Q: What is the target?

A: It is 8-oxo-dGTP diphosphatase, an enzyme that breaks down an oxidized DNA building block.

Q: The target sequence is MQRIANLLVIQDGKVLLLKKPRRGWYVAPGGKMEAGESVYSAAFREFTEETGATPLEPHLKGIYTMVIRDEANTRTLDEWMLYTFAARGLEGVPFEENREGKLEWHDVSELDTLPMAEGDRMNLKFAAGSPGTQYGTFTYTEEFRLLGADLQQSEERVGP

The starting 76-residue minibinder is MSFALIERIRRRLADAPGAAEALRRLDAAVDDMISFQYSEGPGYSAAEQAEIFRDRLVEEHGFEGNEALEAAYDEQ

In silico complex, binder last:
Amino acid sequence: MQRIANLLVIQDGKVLLLKKPRRGWYVAPGGKMEAGESVYSAAFREFTEETGATPLEPHLKGIYTMVIRDEANTRTLDEWMLYTFAARGLEGVPFEENREGKLEWHDVSELDTLPMAEGDRMNLKFAAGSPGTQYGTFTYTEEFRLLGADLQQSEERVGP
Amino acid sequence: MSFALIERIRRRLADAPGAAEALRRLDAAVDDMISFQYSEGPGYSAAEQAEIFRDRLVEEHGFEGNEALEAAYDEQ
């Protein structure tokens, strides 16, 4: 089972996203955990590698199981874990583009309409706008059409 | 990429020398391909998916020159 971490930076009412070149599809910077790496380190490393900038105090916002079903929806073909982090700002100046696509700042409200996986839309909207931590399972077809989402959340603990 | 293609490759690799290692590499490649397709977004045709997967198997997962893989892709 793969483990994927991504990281949404929110700064001045905007979010930093990567626009993929072929389909114009948006994702938060992220990638696979390496062997022996924590999900925090993976999120941080992928963000800095892809953007050239350093996220400020990233924190976990969501833990998700992603499930792919066959065409007939009769068996599970693959599963992976996705860990979504958020940070309120960054240091440095992000690249304008990298080998994976173009880095763009978008108003948080654009998370409602930008082309992206529907599960990512839910994850990133929660990361940008809700307190606490979200958990869930997203189930997709082989073509990444969302079949269902089963979501939970917990409140963020505030110190004494 | 169809489940039928993956199973066709799996069957041919299972009948060839070095099956255990080849099947482990195939499983890793399947995981990588699904993650890639998710991040790239919808809209890849079945033919595009099959060719991307072949390229990744050859270039990243040790299948350069693999006769069982080539036979699976040549099957019509």

Where does it sit?

A: Its second helix lies across the target's strands, near W80 and F144, while the following loop reaches toward target R22 and R23. All structures and binding effects here are computed, not measured. Each step is compared with the parent sequence, the best design up to that point.

Q: Binder E40, in helix 2, forms a salt bridge with target K20. What's the binding verdict on E40L?

A: Very unfavorable: much weaker predicted binding, with no reliable placement of the binder. Leucine cannot pair with lysine's positive charge, which probably explains the loss.

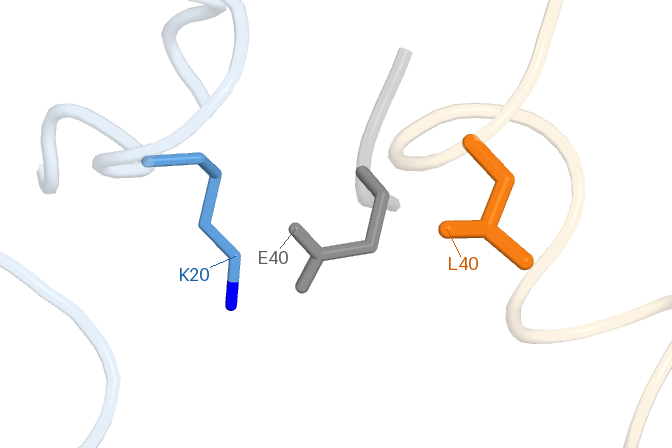
E40L beside target K20, overlaid on the parent's pose, with the old side chain gray, the new one orange and target residues blue. The close-ups each come from a single predicted structure, whose polar contacts are dashed; the text goes by what most predictions agree on, which may be fewer bonds.

Q: Binder D32, also in helix 2, hydrogen-bonds to target Q2 and pairs with target K32. Does D32L damage the interface?

A: Yes, predicted binding suffers badly, and the binder's position becomes uncertain. Leucine can make neither polar link, so aspartate's particular fit here seems important.

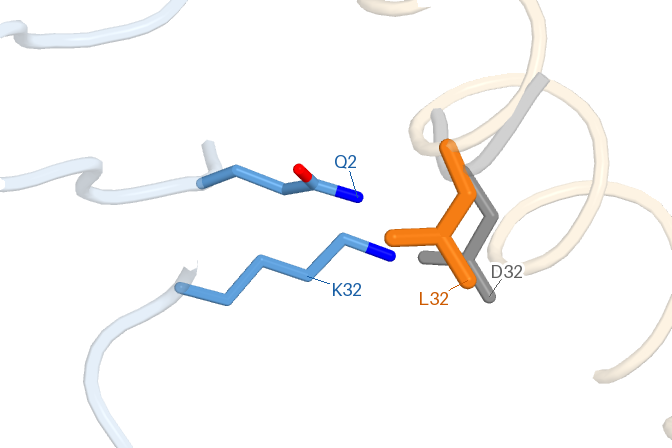
D32L near target Q2 and K32, overlaid on the parent's pose.

Q: Binder F3, in helix 1, rests against target L77. Assess whether F3S damages binding.

A: It does; predicted binding suffers, and no dependable pose emerges. Small, polar serine presumably cannot cover the leucine as an aromatic ring does.

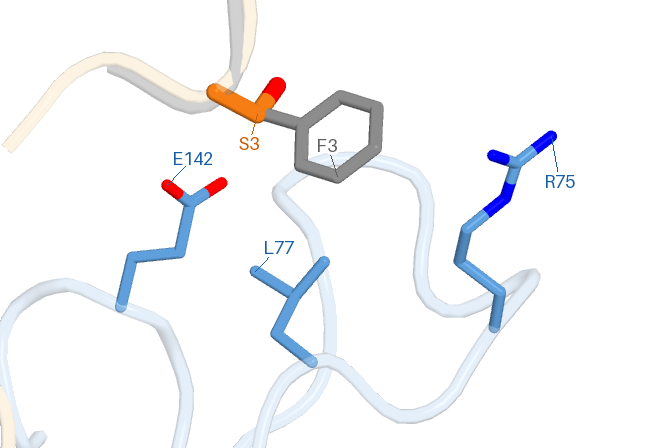
F3S near target R75, L77 and E142, overlaid on the parent's pose.

Q: Back at binder D32, the partner of target Q2 and K32, does D32V improve or worsen binding?

A: It worsens predicted binding sharply, leaving the arrangement unresolved. Valine is closer to aspartate in size but has no polar group, suggesting that compactness alone is insufficient.

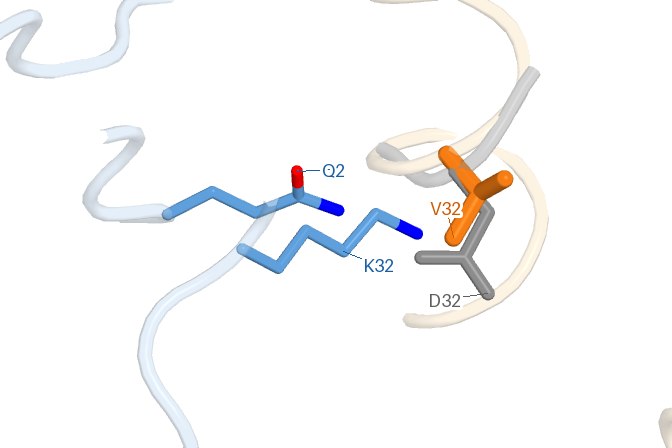
D32V near target Q2 and K32, overlaid on the parent's pose.

Q: Binder Q37, in helix 2, lies against target F144. Is Q37E predicted to strengthen or weaken binding?

A: It is predicted to weaken it, and the pose is doubtful. The shape hardly changes, so the new charge is the likely cause, sitting by a hydrophobic ring in an acidic part of the target.

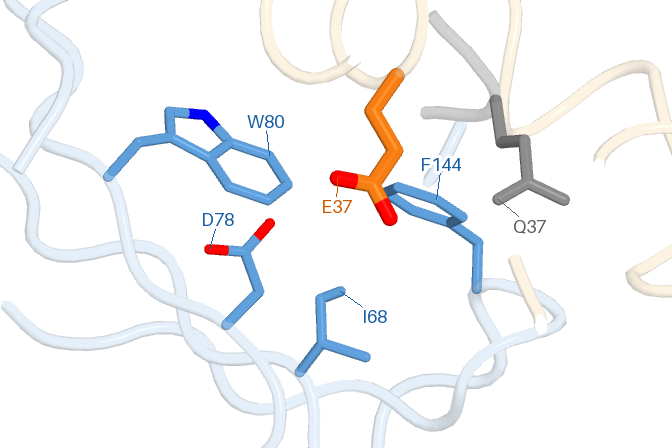
Q37E with target I68, D78, W80 and F144.

Q: D32E lengthens the binder acid that meets target Q2 and K32. What's the verdict?

A: Very unfavorable: predicted binding falls steeply, without a trustworthy pose. The charge is preserved, so taken with leucine and valine, this suggests the position needs both aspartate's acid group and its short reach.

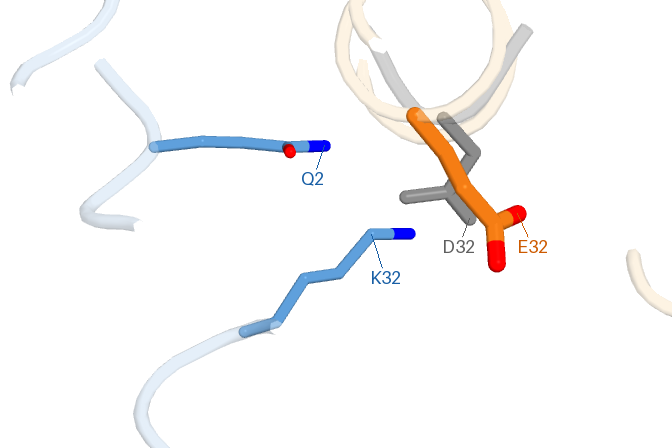
D32E near target Q2 and K32, overlaid on the parent's pose.

Q: Binder Y44, in the loop after helix 2, leans on target R22. Would Y44M damage the interface?

A: No, it likely benefits binding. M44 only grazes target R23, but binder E40 now touches target R22 and forms a salt bridge with it, while binder I34 loses target W80. Removing the ring may free the arginine to meet the glutamate. Y44M enters the parent sequence.

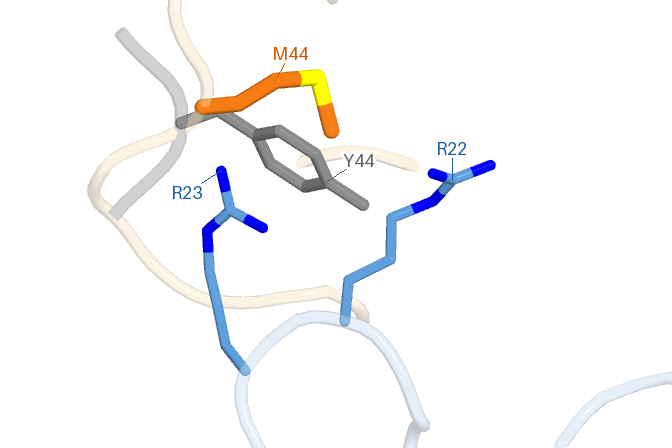
Y44M with target R22 and R23.

Q: Binder I34, in helix 2, now sits against target D78. Assess whether I34M damages binding.

A: It does; modelled binding suffers. M34 scarcely reaches D78, binder S35 loses its hydrogen bond to target Q2, and binder Y38 loses target D120. New contacts from binder M44 to target R22 and binder A46 to target E143 do not compensate. Isoleucine's branched shape may help seat the helix.

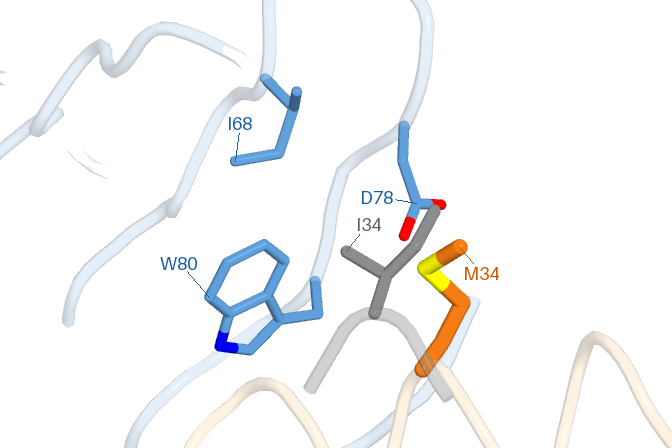
I34M with target I68, D78 and W80.

Q: Returning to binder F3 and its contact with target L77, does F3W improve or worsen binding?

A: It improves predicted binding. W3 keeps the L77 contact and hydrogen-bonds to target E142, while binder S35 gains contact with target W80. Tryptophan probably suits this spot because it combines a broad ring with an NH donor. F3W is carried forward.

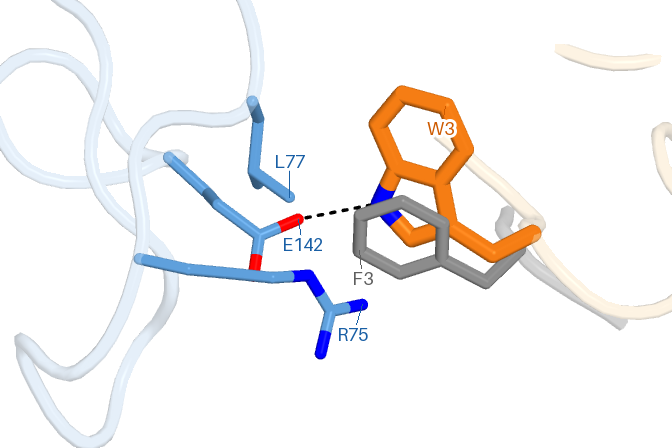
F3W with target R75, L77 and E142.

Q: In binder helix 2, D31 touches target Q2 and lies near target D78, Q37 meets target F144, S39 hydrogen-bonds to target K20, and E40 pairs with target K20 and R22. Are D31K, Q37G, S39T and E40K together predicted to strengthen or weaken binding?

A: They are predicted to weaken it greatly, with no convincing pose. Lysine at binder position 40 would face positive charges, and glycine can destabilize a helix, but the individual effects cannot be separated.

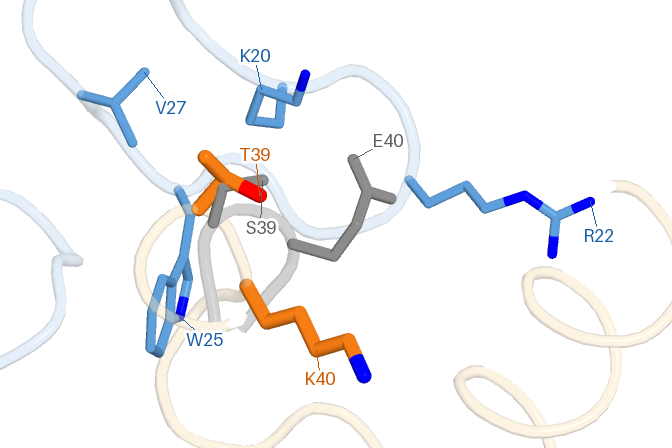
E40K and S39T with target K20, R22, W25 and V27.

Q: Binder Q37 touches target F144, binder E40 pairs with target K20 and R22, and binder loop residues M44 and S45 brush target R23. What's the verdict on Q37D, E40R, M44G and S45D combined?

A: Very unfavorable: far weaker predicted binding and an undetermined placement. Reversing E40's charge and adding an acid at binder position 37 echo earlier losses, though neither is isolated here.

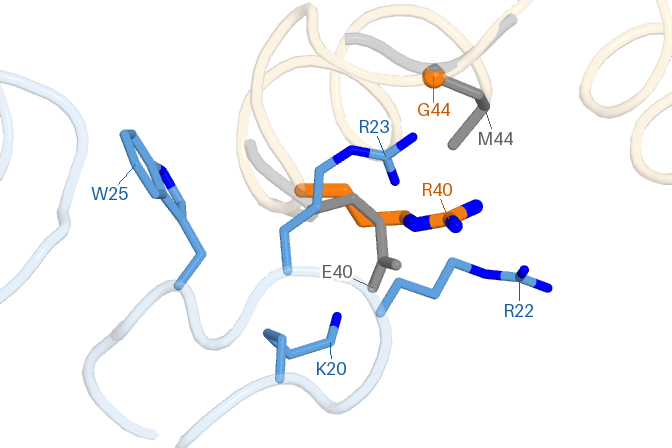
E40R and M44G near target K20, R22, R23 and W25, overlaid on the parent's pose.

Q: Binder W3 meets target L77 and E142, binder D31 and S35 bond to target Q2, and S35 also touches target W80. Binder P42, in the loop, contacts target W25 and R23. Do W3N, D31H, S35W and P42H together damage the interface?

A: Yes, binding likely suffers severely, and the model finds no credible pose. Losing W3's ring or crowding target W80 could contribute, but no single mutation can be blamed.

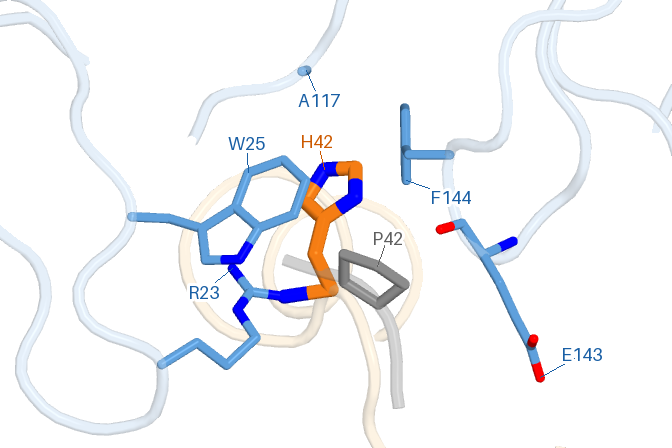
P42H with target R23, W25, A117, E143 and F144.

Q: Binder I34 currently contacts target D78 and F144. Assess whether I34V damages binding.

A: It does; predicted binding drops heavily. The pose shifts, V34 touches target W80 instead, and binder S35 loses target Q2 and W80. Binder P42 gains target A117 and F144, and binder W3 gains a backbone bond to target E142. With methionine also disfavored, both isoleucine's length and its branching seem to matter.

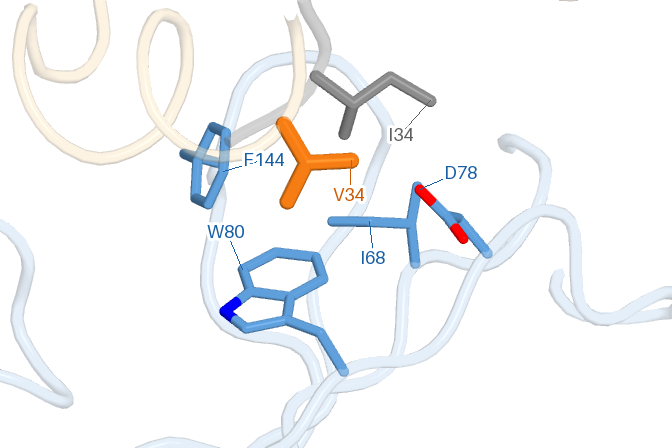
I34V with target I68, D78, W80 and F144.

Q: Binder Y38, in helix 2, nestles among target M66, W80, A117 and F144 and hydrogen-bonds to target D120 and Y140. Binder S39 and E40 engage target K20, E40 also pairs with target R22, and binder P42 meets target W25 and R23. Do Y38W, S39N, E40A and P42K together improve or worsen binding?

A: They worsen predicted binding greatly, and the pose cannot be trusted. Tryptophan lacks tyrosine's hydroxyl and may overfill the pocket, while alanine cannot form salt bridges. Each mutation's share remains unknown.

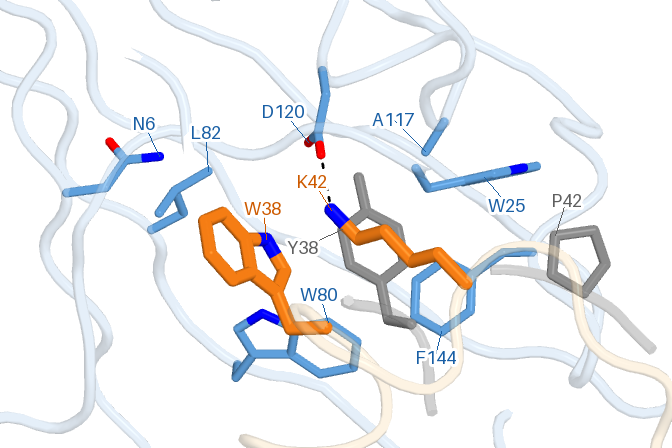
Y38W and P42K with target W25, W80, A117, D120 and F144.

Q: Binder G43, in the loop, makes a backbone hydrogen bond to target R23. Is G43V predicted to strengthen or weaken binding?

A: It is predicted to weaken it substantially. V43 presses against R23 without that bond, binder E48 loses its salt bridge to R23, and binder S39 loses target K20. Despite new contacts from binder I34 to target W80 and binder P42 to target F144, the loop probably needs glycine's small size and backbone freedom.

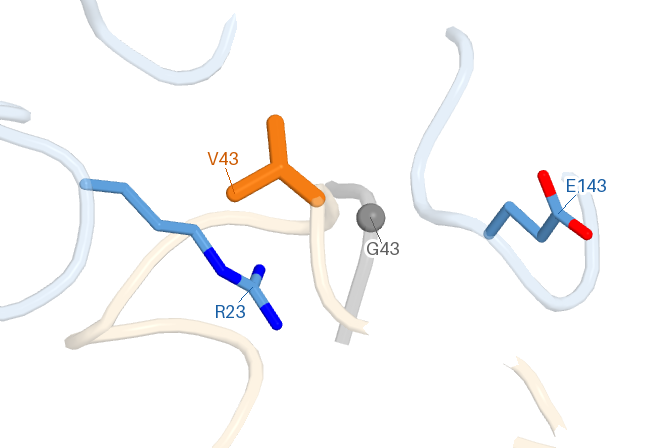
G43V with target R23 and E143.

Q: Binder A4, I6 and E7, in helix 1, make no lasting target contact, while binder S35 bonds to target Q2 and touches target W80. What's the verdict on A4T, I6V, E7D and S35V together?

A: Favorable: stronger predicted binding. V35 gives up the hydrogen bond and nestles against target I4 and W80, while the other three still make no steady contact. A better hydrophobic match is plausible, but S35V is not tested alone. All four join the parent sequence.

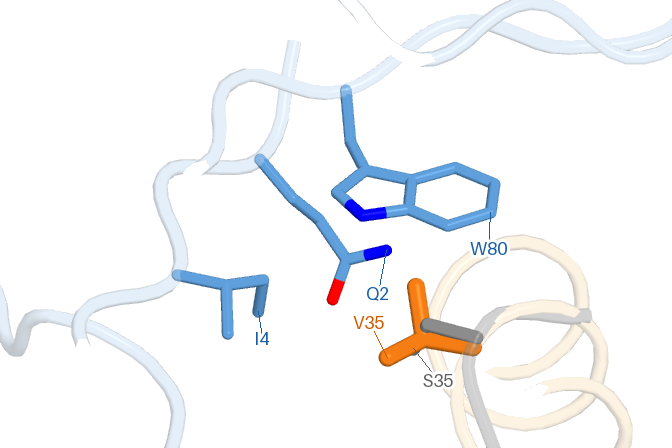
S35V with target Q2, I4 and W80.

Q: Binder P42 rests on target W25 and bonds through its backbone to target R23. Does P42D damage the interface?

A: Yes, predicted binding suffers greatly. D42 keeps the backbone bond and adds a salt bridge to R23, but leaves W25. Binder D7 gains a salt bridge to target R75, while binder D31 loses target Q2 and binder W3 trades its hydrogen bond for looser contact with target L77 and E142. Proline's rigidity and fit against W25 apparently outweigh the added charge pairs.

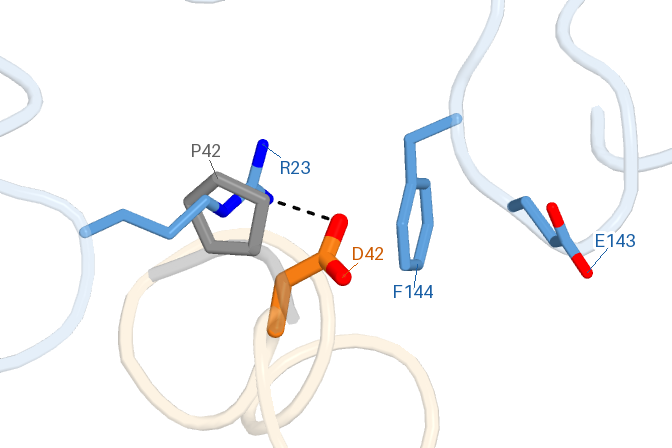
P42D with target R23, E143 and F144, with the old binder overlaid on the new pose.

Q: Which design is best overall?

A: The one carrying F3W, A4T, I6V, E7D, S35V and Y44M. It has a confident modelled interface and is predicted to bind far better than the starting design.

Its sequence is MSWTLVDRIRRRLADAPGAAEALRRLDAAVDDMIVFQYSEGPGMSAAEQAEIFRDRLVEEHGFEGNEALEAAYDEQ

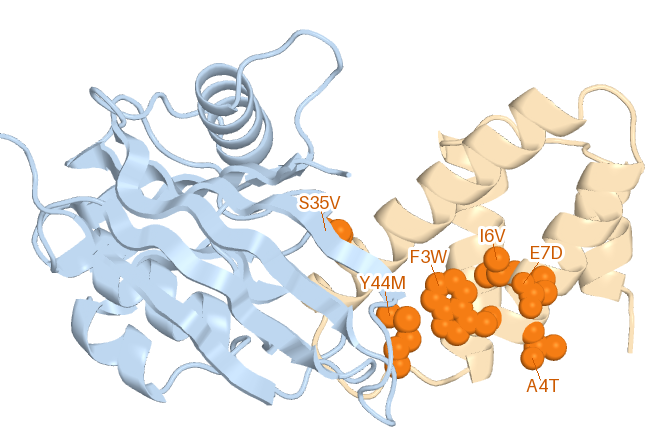
The final complex, with the target pale blue, the binder pale orange and side chains that differ from the start as orange spheres.

Q: What does this target want from a binder?

A: The predictions favor a helix with a closely fitted hydrophobic face. Binder Y38 fills the pocket and bonds to target D120 and Y140, though it is never changed alone. Beside it belong isoleucine at 34 and neutral glutamine at 37, with valine at 35 supported only in combination.

Around that core, they favor acids facing the target's positive charges: a short aspartate at binder 32 for target K32, glutamate at binder 40 for target K20 and R22, and binder E48 for target R22 and R23. The binder's loop does best with proline at 42, glycine at 43 and methionine rather than tyrosine at 44. At binder position 3, tryptophan offers both bulk and a hydrogen bond to target E142.

The predictions argue against hydrophobic replacements for binder D32 or E40, an acid at 37 or 42, a small polar residue at 3 and a bulky one at 43. Even conservative swaps such as D32E and I34V are expected to be costly.